# Reading an antibody interface on Cas2, substitution by substitution

The surface this antibody covers on Cas2 takes in one face of a helix, the acidic loop that follows it and a few nearby strand residues. The target is the CRISPR-associated endoribonuclease Cas2 from a Leptospiraceae bacterium, and the binder is an Fv. All structures and binding outcomes here are computed, not measured.

Target sequence: MKNLWIISYDISNPKRLRKVAKFLEGYGTRIQESVFKVYVNDRDIEKIKWELTKKIEEIDSIFYFRFCNSCAERIQNQNPKLFQFDKDLTFRIF

Starting Fv: VH: EVQLQQSGAELVRPGALVKLSCKASGFTLARKRIHWVKQRPEQGLEWIGWILSAKRVIIYDPRFRGKASITADTSSNTAYLQLSSLTSEDAAVYYCATGARGIAGTPYYWGQGTTLTVSA VL: DIQMTQSPSSLFASLGGKVTITCKASQDITGELAWFQHKPGKGPRLLIHYAKHLAPGIPSRFSGSGSGRDYSFSISNLEPEDIATYYCLQLSNGMTFGGGTKLEIK

A model of the two together, with the target as the first chain:
Amino acid sequence: MKNLWIISYDISNPKRLRKVAKFLEGYGTRIQESVFKVYVNDRDIEKIKWELTKKIEEIDSIFYFRFCNSCAERIQNQNPKLFQFDKDLTFRIF
Amino acid sequence: EVQLQQSGAELVRPGALVKLSCKASGFTLARKRIHWVKQRPEQGLEWIGWILSAKRVIIYDPRFRGKASITADTSSNTAYLQLSSLTSEDAAVYYCATGARGIAGTPYYWGQGTTLTVSA
Amino acid sequence: DIQMTQSPSSLFASLGGKVTITCKASQDITGELAWFQHKPGKGPRLLIHYAKHLAPGIPSRFSGSGSGRDYSFSISNLEPEDIATYYCLQLSNGMTFGGGTKLEIK
Repeated sequence: MKNLWIISYDISNPKRLRKVAKFLEGYGTRIQESVFKVYVNDRDIEKIKWELTKKIEEIDSIFYFRFCNSCAERIQNQNPKLFQFDKDLTFRIF
Repeated sequence: EVQLQQSGAELVRPGALVKLSCKASGFTLARKRIHWVKQRPEQGLEWIGWILSAKRVIIYDPRFRGKASITADTSSNTAYLQLSSLTSEDAAVYYCATGARGIAGTPYYWGQGTTLTVSA
Repeated sequence: DIQMTQSPSSLFASLGGKVTITCKASQDITGELAWFQHKPGKGPRLLIHYAKHLAPGIPSRFSGSGSGRDYSFSISNLEPEDIATYYCLQLSNGMTFGGGTKLEIK
């Protein structure tokens, strides 16, 4: 079963930041400078966490927010063109 | 080489306060999470919290809020665990620990432990 | 607050044998689980991180598996040096050790 995950990170080093962003682009879409949305099952999120721990240092921080589909539909965006949840994984350019 | 050198054993009285130290060598303490862990024979290992000085973040397990105070001195590359209002339940071995490259956030390097005894 | 239930609390095994220890989390921890070995007078030793990945220098006779809430740790080809207490640790939200498993070898 797939869930929406919002992955938010704070990485100060430019090389590590770019590596993390490039990796996450393989799974989903950037919705803010350091925030990605991914729609993945539990196995893929476990793999994401494993791969990210190898790319970051302890000074860096990553949050993982899991949403059920009904909770994901209730996410509000004050600027609506930046984020829209679509259960069918239709991506839109923001 | 990464090393964590902890202060020596402490014998203290109930109600007193103690400050345990953990001196880092081989890395900059401020840039890594320094964990504190309590070990009692019957209760096993208990995570107390960690400090990341470079981000000015300290996280405590709720069971240790009000009991433990974690600090660090970046000029001496040393972390501290302060325990207040000591009781027999605070008698334990206390460890500090930090992570490693590729396993960030997981305690990997450990100090030798500091034994705290609380006398009647 | 995530609770960890580790089983069994103690066990006996024979040299060359295999043992399995389990940990159950009170909620899904998505593979954020480590296994430690602890011997008296020493700090804990990381064996497995992220459920199934060996820490540096750890022999492959140690293994981990599981997902969600349910995790297992095994030692095969038991050696006398494996006499220790073993702990799981969840790192998904805060950190919580399991209650420990004391391993004795006959």

Binder residues are marked HC (heavy chain) or LC (light chain), numbered sequentially along each chain, and unmarked residues belong to Cas2. The LC sits mainly on the helix, around K49 and W50, while the HC meets the loop around E58 and I59. Each variant is built on, and compared with, the best design so far: the reference.

## HC L52G/A104T

What happens to predicted binding in the HC L52G/A104T variant?

Result: It likely drops sharply. In the reference, HC L52 grazes E58 and I59, and HC A104 rests against E58. The variant cannot be placed reliably on Cas2. Either the lost leucine or crowding by threonine could be responsible.

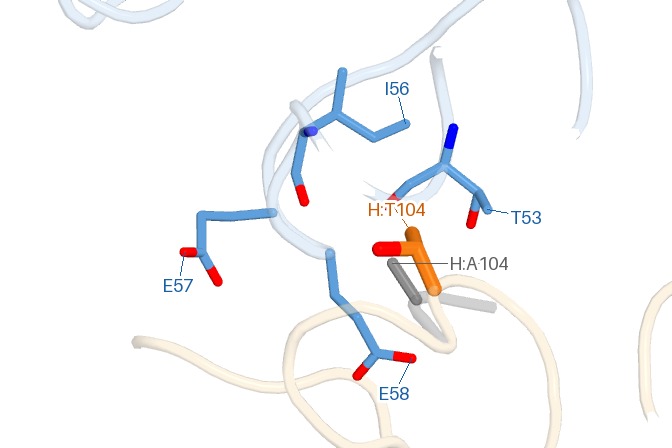
HC A104T near E57 and E58, overlaid on the reference pose, with the old side chain gray, the new one orange and target residues blue. In every panel, a dashed line is a polar contact in that particular model; only those that persist from model to model count as bonds in the text.

## HC A104P and LC T30I/G31V

Is this variant worth synthesizing, judging by its predicted affinity?

Result: Probably not; predicted binding looks unchanged. HC P104 adds contact with E57, and LC V31 reaches E46. However, LC I30 loses contact with I45, and HC A54 leaves I59. Gains and losses may cancel.

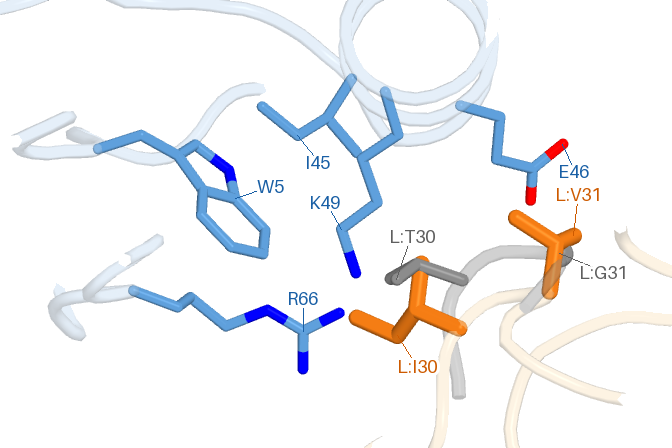
LC T30I/G31V beside W5, I45, E46 and K49.

## HC K32E/G102L and LC Y50Q

Imagine a binder differing from the reference only by these substitutions. How would its predicted affinity compare?

Result: Much lower predicted affinity, with no dependable pose. HC K32 normally forms a salt bridge with E58, which glutamate would likely repel. LC Y50Q also removes a ring lying across K49, W50 and T53, while HC G102L adds bulk near the helix.

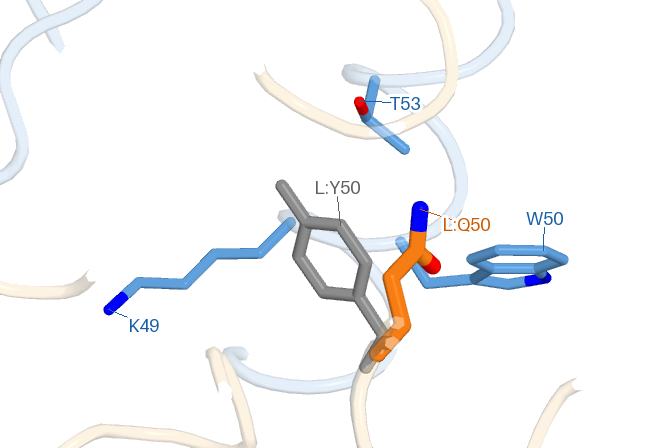
LC Y50Q overlaid on the reference pose, with K49, W50 and T53.

## HC R31Y

Would the HC R31Y variant be expected to bind less well than the reference?

Result: Yes, far less well by prediction. HC R31, in CDR-H1, sits near the like-charged R16, so replacing it might seem helpful. Yet no convincing complex emerges, and the contacts do not explain why.

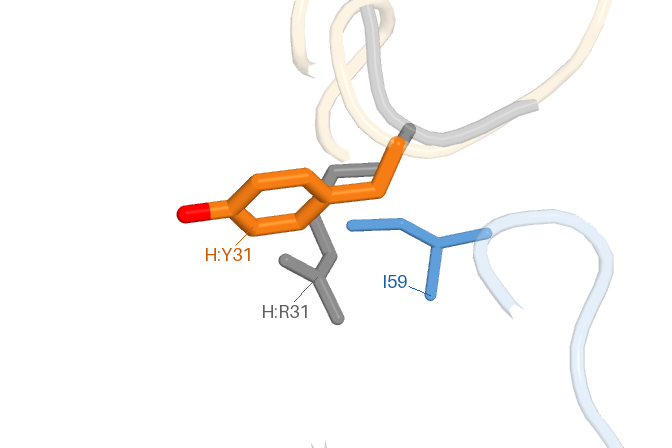
HC R31Y and the target's I59.

## HC K32L/R33S/G105S

What happens to predicted binding with HC K32L/R33S/G105S?

Result: It likely falls steeply, and the pose becomes uncertain. All three original residues hold E58, HC K32 by a salt bridge and the other two by backbone hydrogen bonds. Disturbing them together plausibly loosens the grip on the loop.

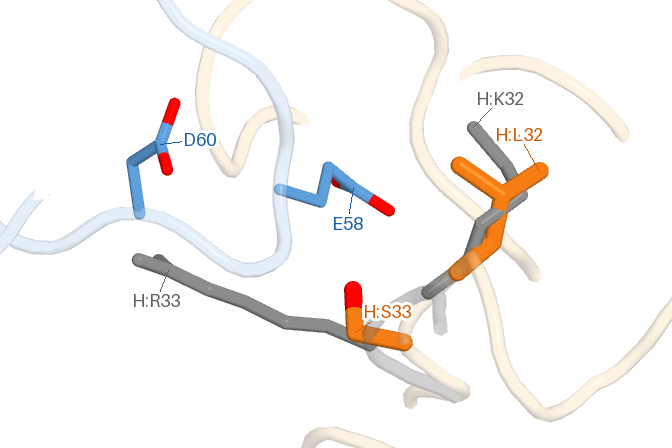
HC K32L/R33S overlaid on the reference pose, near E58 and D60.

## HC A54G/I103V

Is HC A54G/I103V worth making if the goal is higher predicted affinity?

Result: No, it is predicted to bind much worse. Each substitution removes one carbon, from HC A54 against I59 and from HC I103 at the edge of T53. Such small trims do not readily explain why the variant finds no settled position.

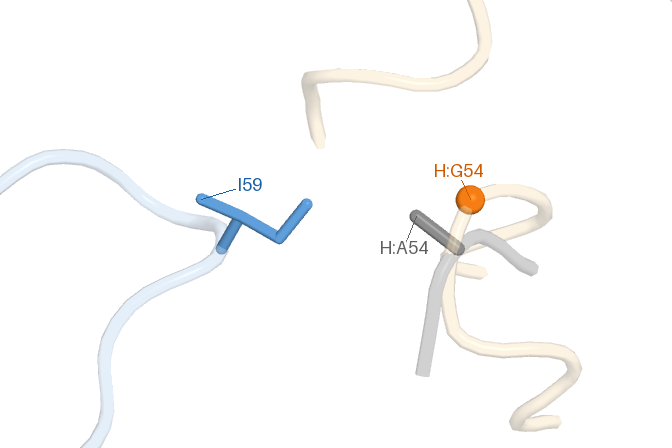
HC A54G next to I59.

## HC G105T

Suppose only HC G105T is introduced. How would computed affinity compare?

Result: Far lower than the reference, by prediction, with no trustworthy pose. HC G105 makes a backbone hydrogen bond to E58. A branched residue may disfavor that CDR-H3 conformation, at least in this sequence context.

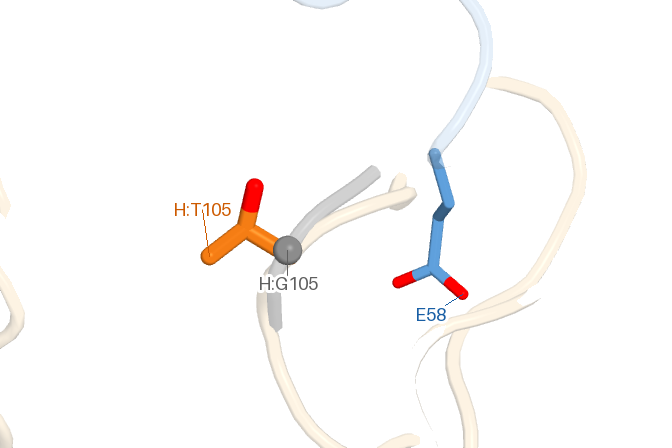
HC G105T overlaid on the reference pose, beside E58.

## HC R31Y/A104P and LC M95Q

Would this variant be expected to bind less well than the reference?

Result: No, it is predicted to bind better, and it becomes the reference. HC Y31 trades the repulsion from R16 for contact with I59. HC P104 touches T53 as well as E58, perhaps also stiffening CDR-H3, and HC R33 gains a hydrogen bond to the E58 backbone. LC position 95 makes no lasting contact either way. Since HC R31Y fares badly alone, the gain seems to depend on the combination.

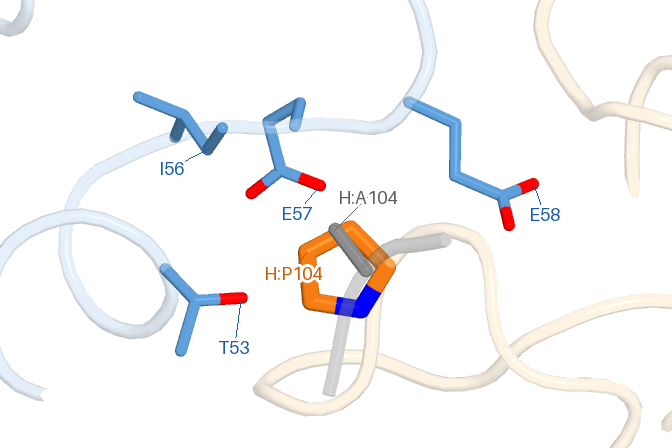
HC A104P among T53, I56, E57 and E58.

## HC V57L and LC Q95M

What happens to predicted binding with HC V57L and the reversion LC Q95M?

Result: It likely goes down a long way, leaving no credible pose. Neither position steadily touches Cas2 in the reference, so any effect is presumably indirect, perhaps through loop shape.

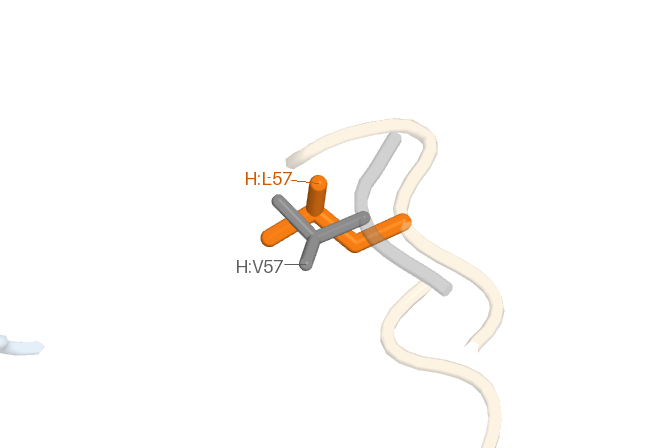
HC V57L, with no target residue close enough to draw.

## LC T30D

Is LC T30D worth synthesizing, going by its computed affinity?

Result: No, it is expected to bind far worse. LC T30 leans on I45 and hydrogen-bonds to K49. Aspartate might pair with that lysine, but the complex is no longer well defined. A negative charge may suit neither the hydrophobic I45 nor the nearby D42 and E46.

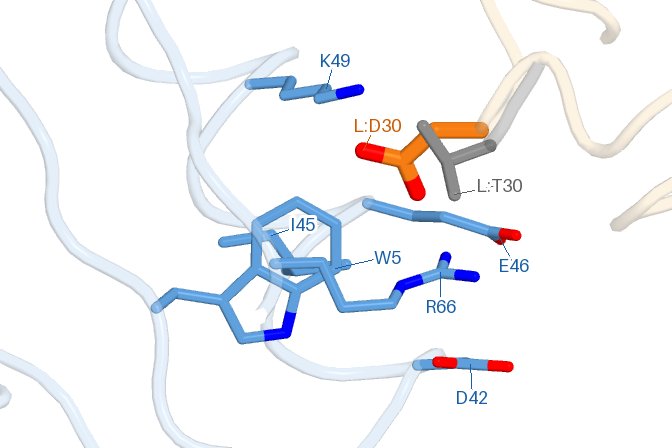
LC T30D overlaid on the reference pose, with D42, I45, E46 and K49.

## LC G31V

Imagine the reference with only LC G31V added. How would its predicted affinity compare?

Result: Higher predicted affinity, so the valine stays. Glycine hardly reaches E46, whereas valine settles against it, probably filling a gap along the helix. LC T30 swaps a hydrogen bond for packing against K49, and LC D28 is no longer close to the like-charged D42.

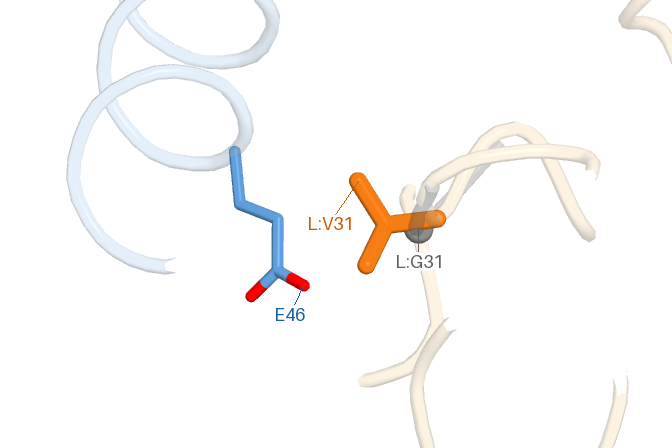
LC G31V against E46.

## HC G105T and LC T30I

Would this variant be expected to bind less well than the reference?

Result: No, about as well by prediction, and the reference stands. LC I30 keeps the backbone hydrogen bond to K49 but packs against W5 instead. HC T105 loses glycine's bond to E58, and HC R33 loses contacts with E58 and D60. Evidently HC G105T can be tolerated in this background.

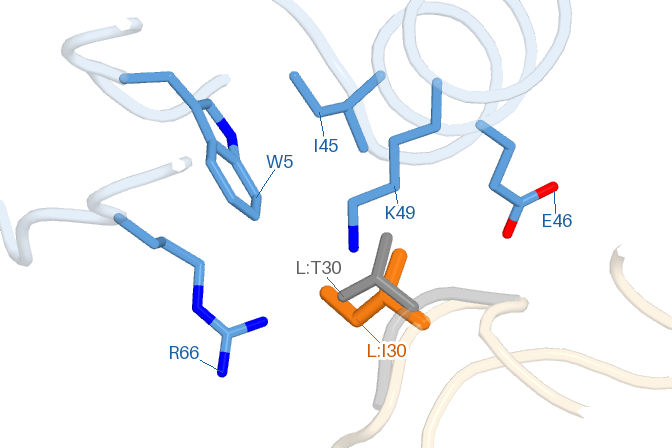
LC T30I with W5, I45 and K49.

## HC Y31W/L52G and LC H53I

What happens to predicted binding when these three are combined?

Result: It likely plunges, and the variant lacks a reliable pose. HC Y31 and HC L52 both cover I59, while LC H53 lies against W50. Both variants containing HC L52G fare badly, which hints that the leucine matters, though neither isolates it.

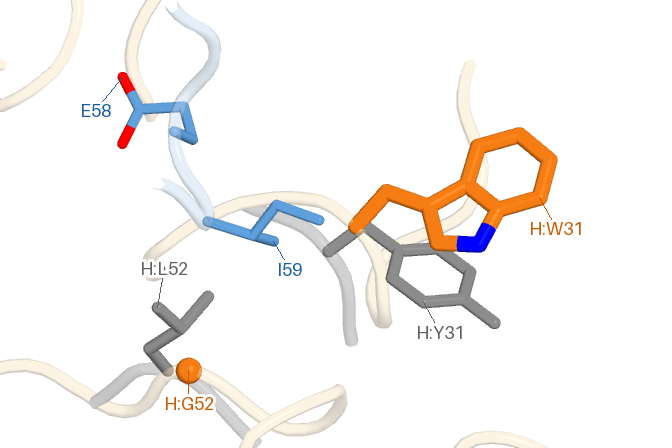
HC Y31W/L52G near E58 and I59.

## HC G99D and LC D28E/Y50L

Is this variant worth making if the goal is higher predicted affinity?

Result: No, it is predicted to bind much worse. HC D99 puts a negative charge against E58, and HC R33 loses its hold on that residue. LC E28 fails to keep aspartate's salt bridge with R66. LC L50 still meets W50 and T53 but no longer K49. Any of these could contribute.

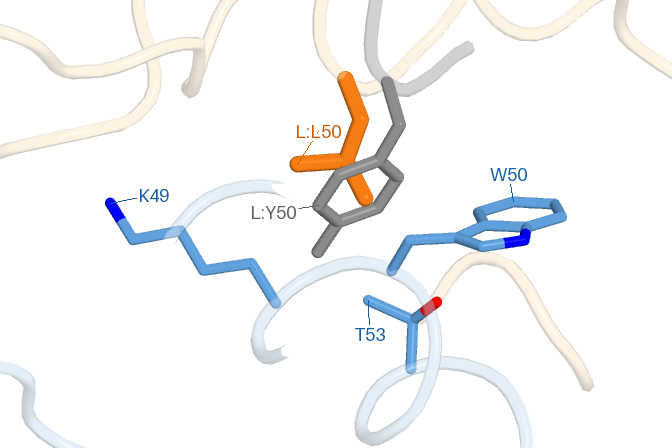
LC Y50L facing K49, W50 and T53.

## HC V57D/G105T

Suppose the only differences from the reference are HC V57D/G105T. How would computed affinity compare?

Result: Higher predicted affinity, and both are carried forward. HC T105 only brushes T53 and gives up the backbone hydrogen bond to E58, but HC G99 now makes one. LC D28 gains packing against R66, while HC R33 sheds some loop contacts. HC position 57 has no steady contact before or after, so its share is unclear.

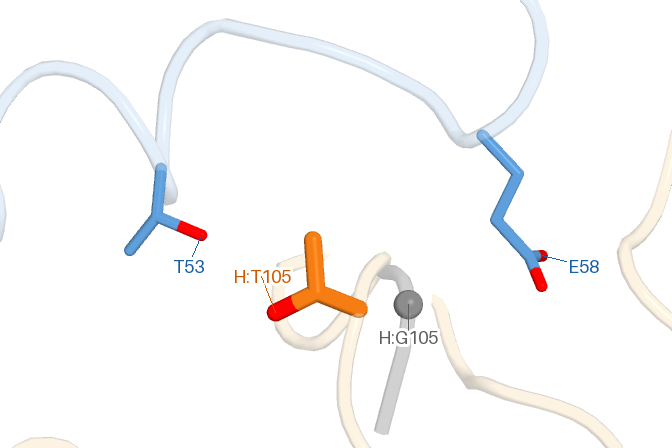
HC G105T with T53 and E58.

## HC R33G/G102S and LC D28Y

Would this variant be predicted to bind less well than the reference?

Result: Yes, it is expected to bind far less well, with no clear placement on Cas2. Tyrosine cannot replace the salt bridge from LC D28 to R66. Glycine may also loosen the backbone where HC R33 bonds to E58, and HC G102S adds a side chain close to T53 and K54.

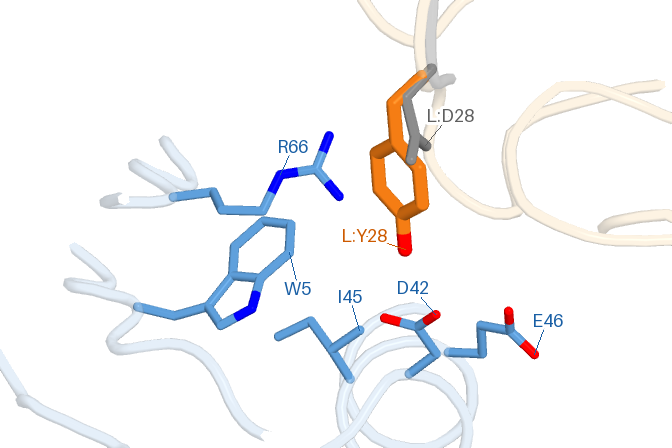
LC D28Y overlaid on the reference pose, near W5, D42 and R66.

## LC T30S

What happens to predicted binding in the LC T30S variant?

Result: It likely goes down. Serine keeps the backbone hydrogen bond to K49 and adds another bond to it, but loses threonine's packing against W5 and K49. The methyl group seems worth more than the extra hydrogen bond, consistent with isoleucine being tolerated here in combinations.

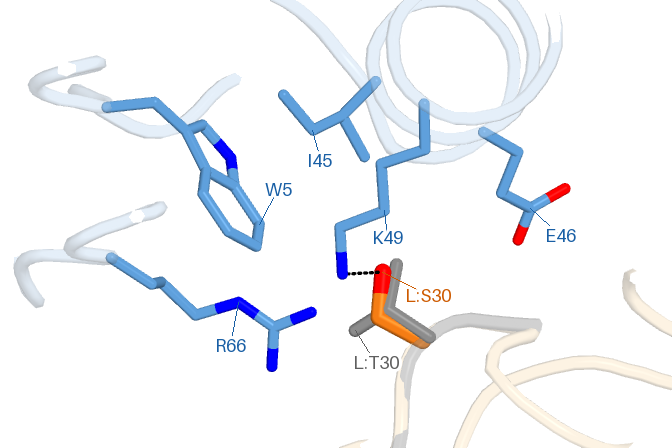
LC T30S beside W5, I45 and K49.

## HC P104R and LC H49M/H53Y

Is this variant worth synthesizing, judging by its predicted affinity?

Result: No, it is expected to bind much worse. Arginine looks suited to an acidic loop, yet it forms no salt bridge and keeps only I56 and E58, losing proline's contacts with T53 and E57. Both new LC residues still touch W50. Elsewhere, the HC K55 salt bridge to D10 and the backbone bonds from HC G99 and LC T30 disappear, suggesting a wider shift.

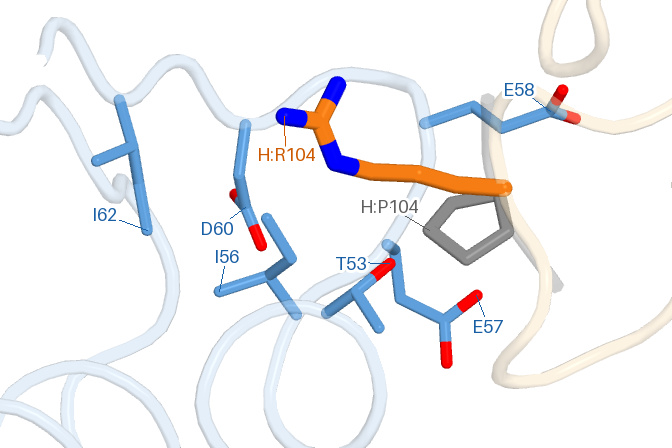
HC P104R among T53, I56, E57 and E58.

## What Cas2 wants from a binder

The best design is the one reached with HC V57D/G105T. It carries HC R31Y/V57D/A104P/G105T and LC G31V/M95Q, has a confidently modelled interface and is predicted to bind far better than the start.

Final Fv: VH: EVQLQQSGAELVRPGALVKLSCKASGFTLAYKRIHWVKQRPEQGLEWIGWILSAKRDIIYDPRFRGKASITADTSSNTAYLQLSSLTSEDAAVYYCATGARGIPTTPYYWGQGTTLTVSA VL: DIQMTQSPSSLFASLGGKVTITCKASQDITVELAWFQHKPGKGPRLLIHYAKHLAPGIPSRFSGSGSGRDYSFSISNLEPEDIATYYCLQLSNGQTFGGGTKLEIK

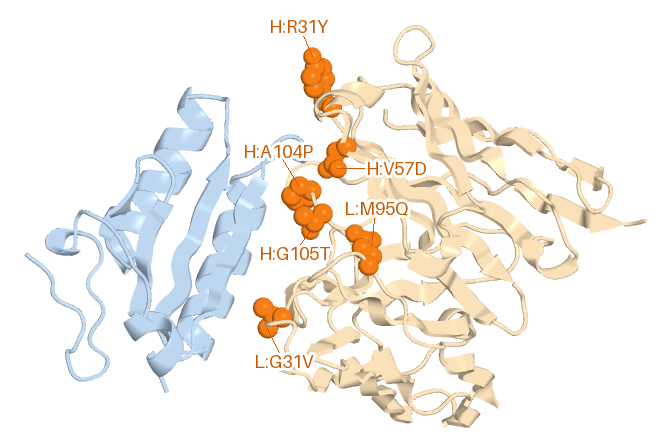
The final complex, with Cas2 pale blue, the Fv pale orange and side chains that differ from the start as orange spheres.

On the loop, the predictions favor surrounding E58 with a positive charge at HC K32 and backbone hydrogen bonds from HC R33 and HC G99. Compact HC P104 fits where helix meets loop. HC L52 and HC K55 cover I59, with the lysine also pairing with D10.

On the helix, they favor aromatic LC Y50 across K49, W50 and T53, with LC H49 and LC H53 against W50. LC position 31 prefers valine to glycine, and LC position 30 appears to need some nonpolar bulk. Acidic LC E32 and LC D28 complement K49 and R66.

The predictions disfavor aspartate or serine at LC position 30, and combinations that put acids beside E58, strip HC L52 or break the R66 salt bridge. They also caution against judging a substitution in one setting: HC R31Y and HC G105T each fare badly alone on the starting Fv, yet both belong to the best design.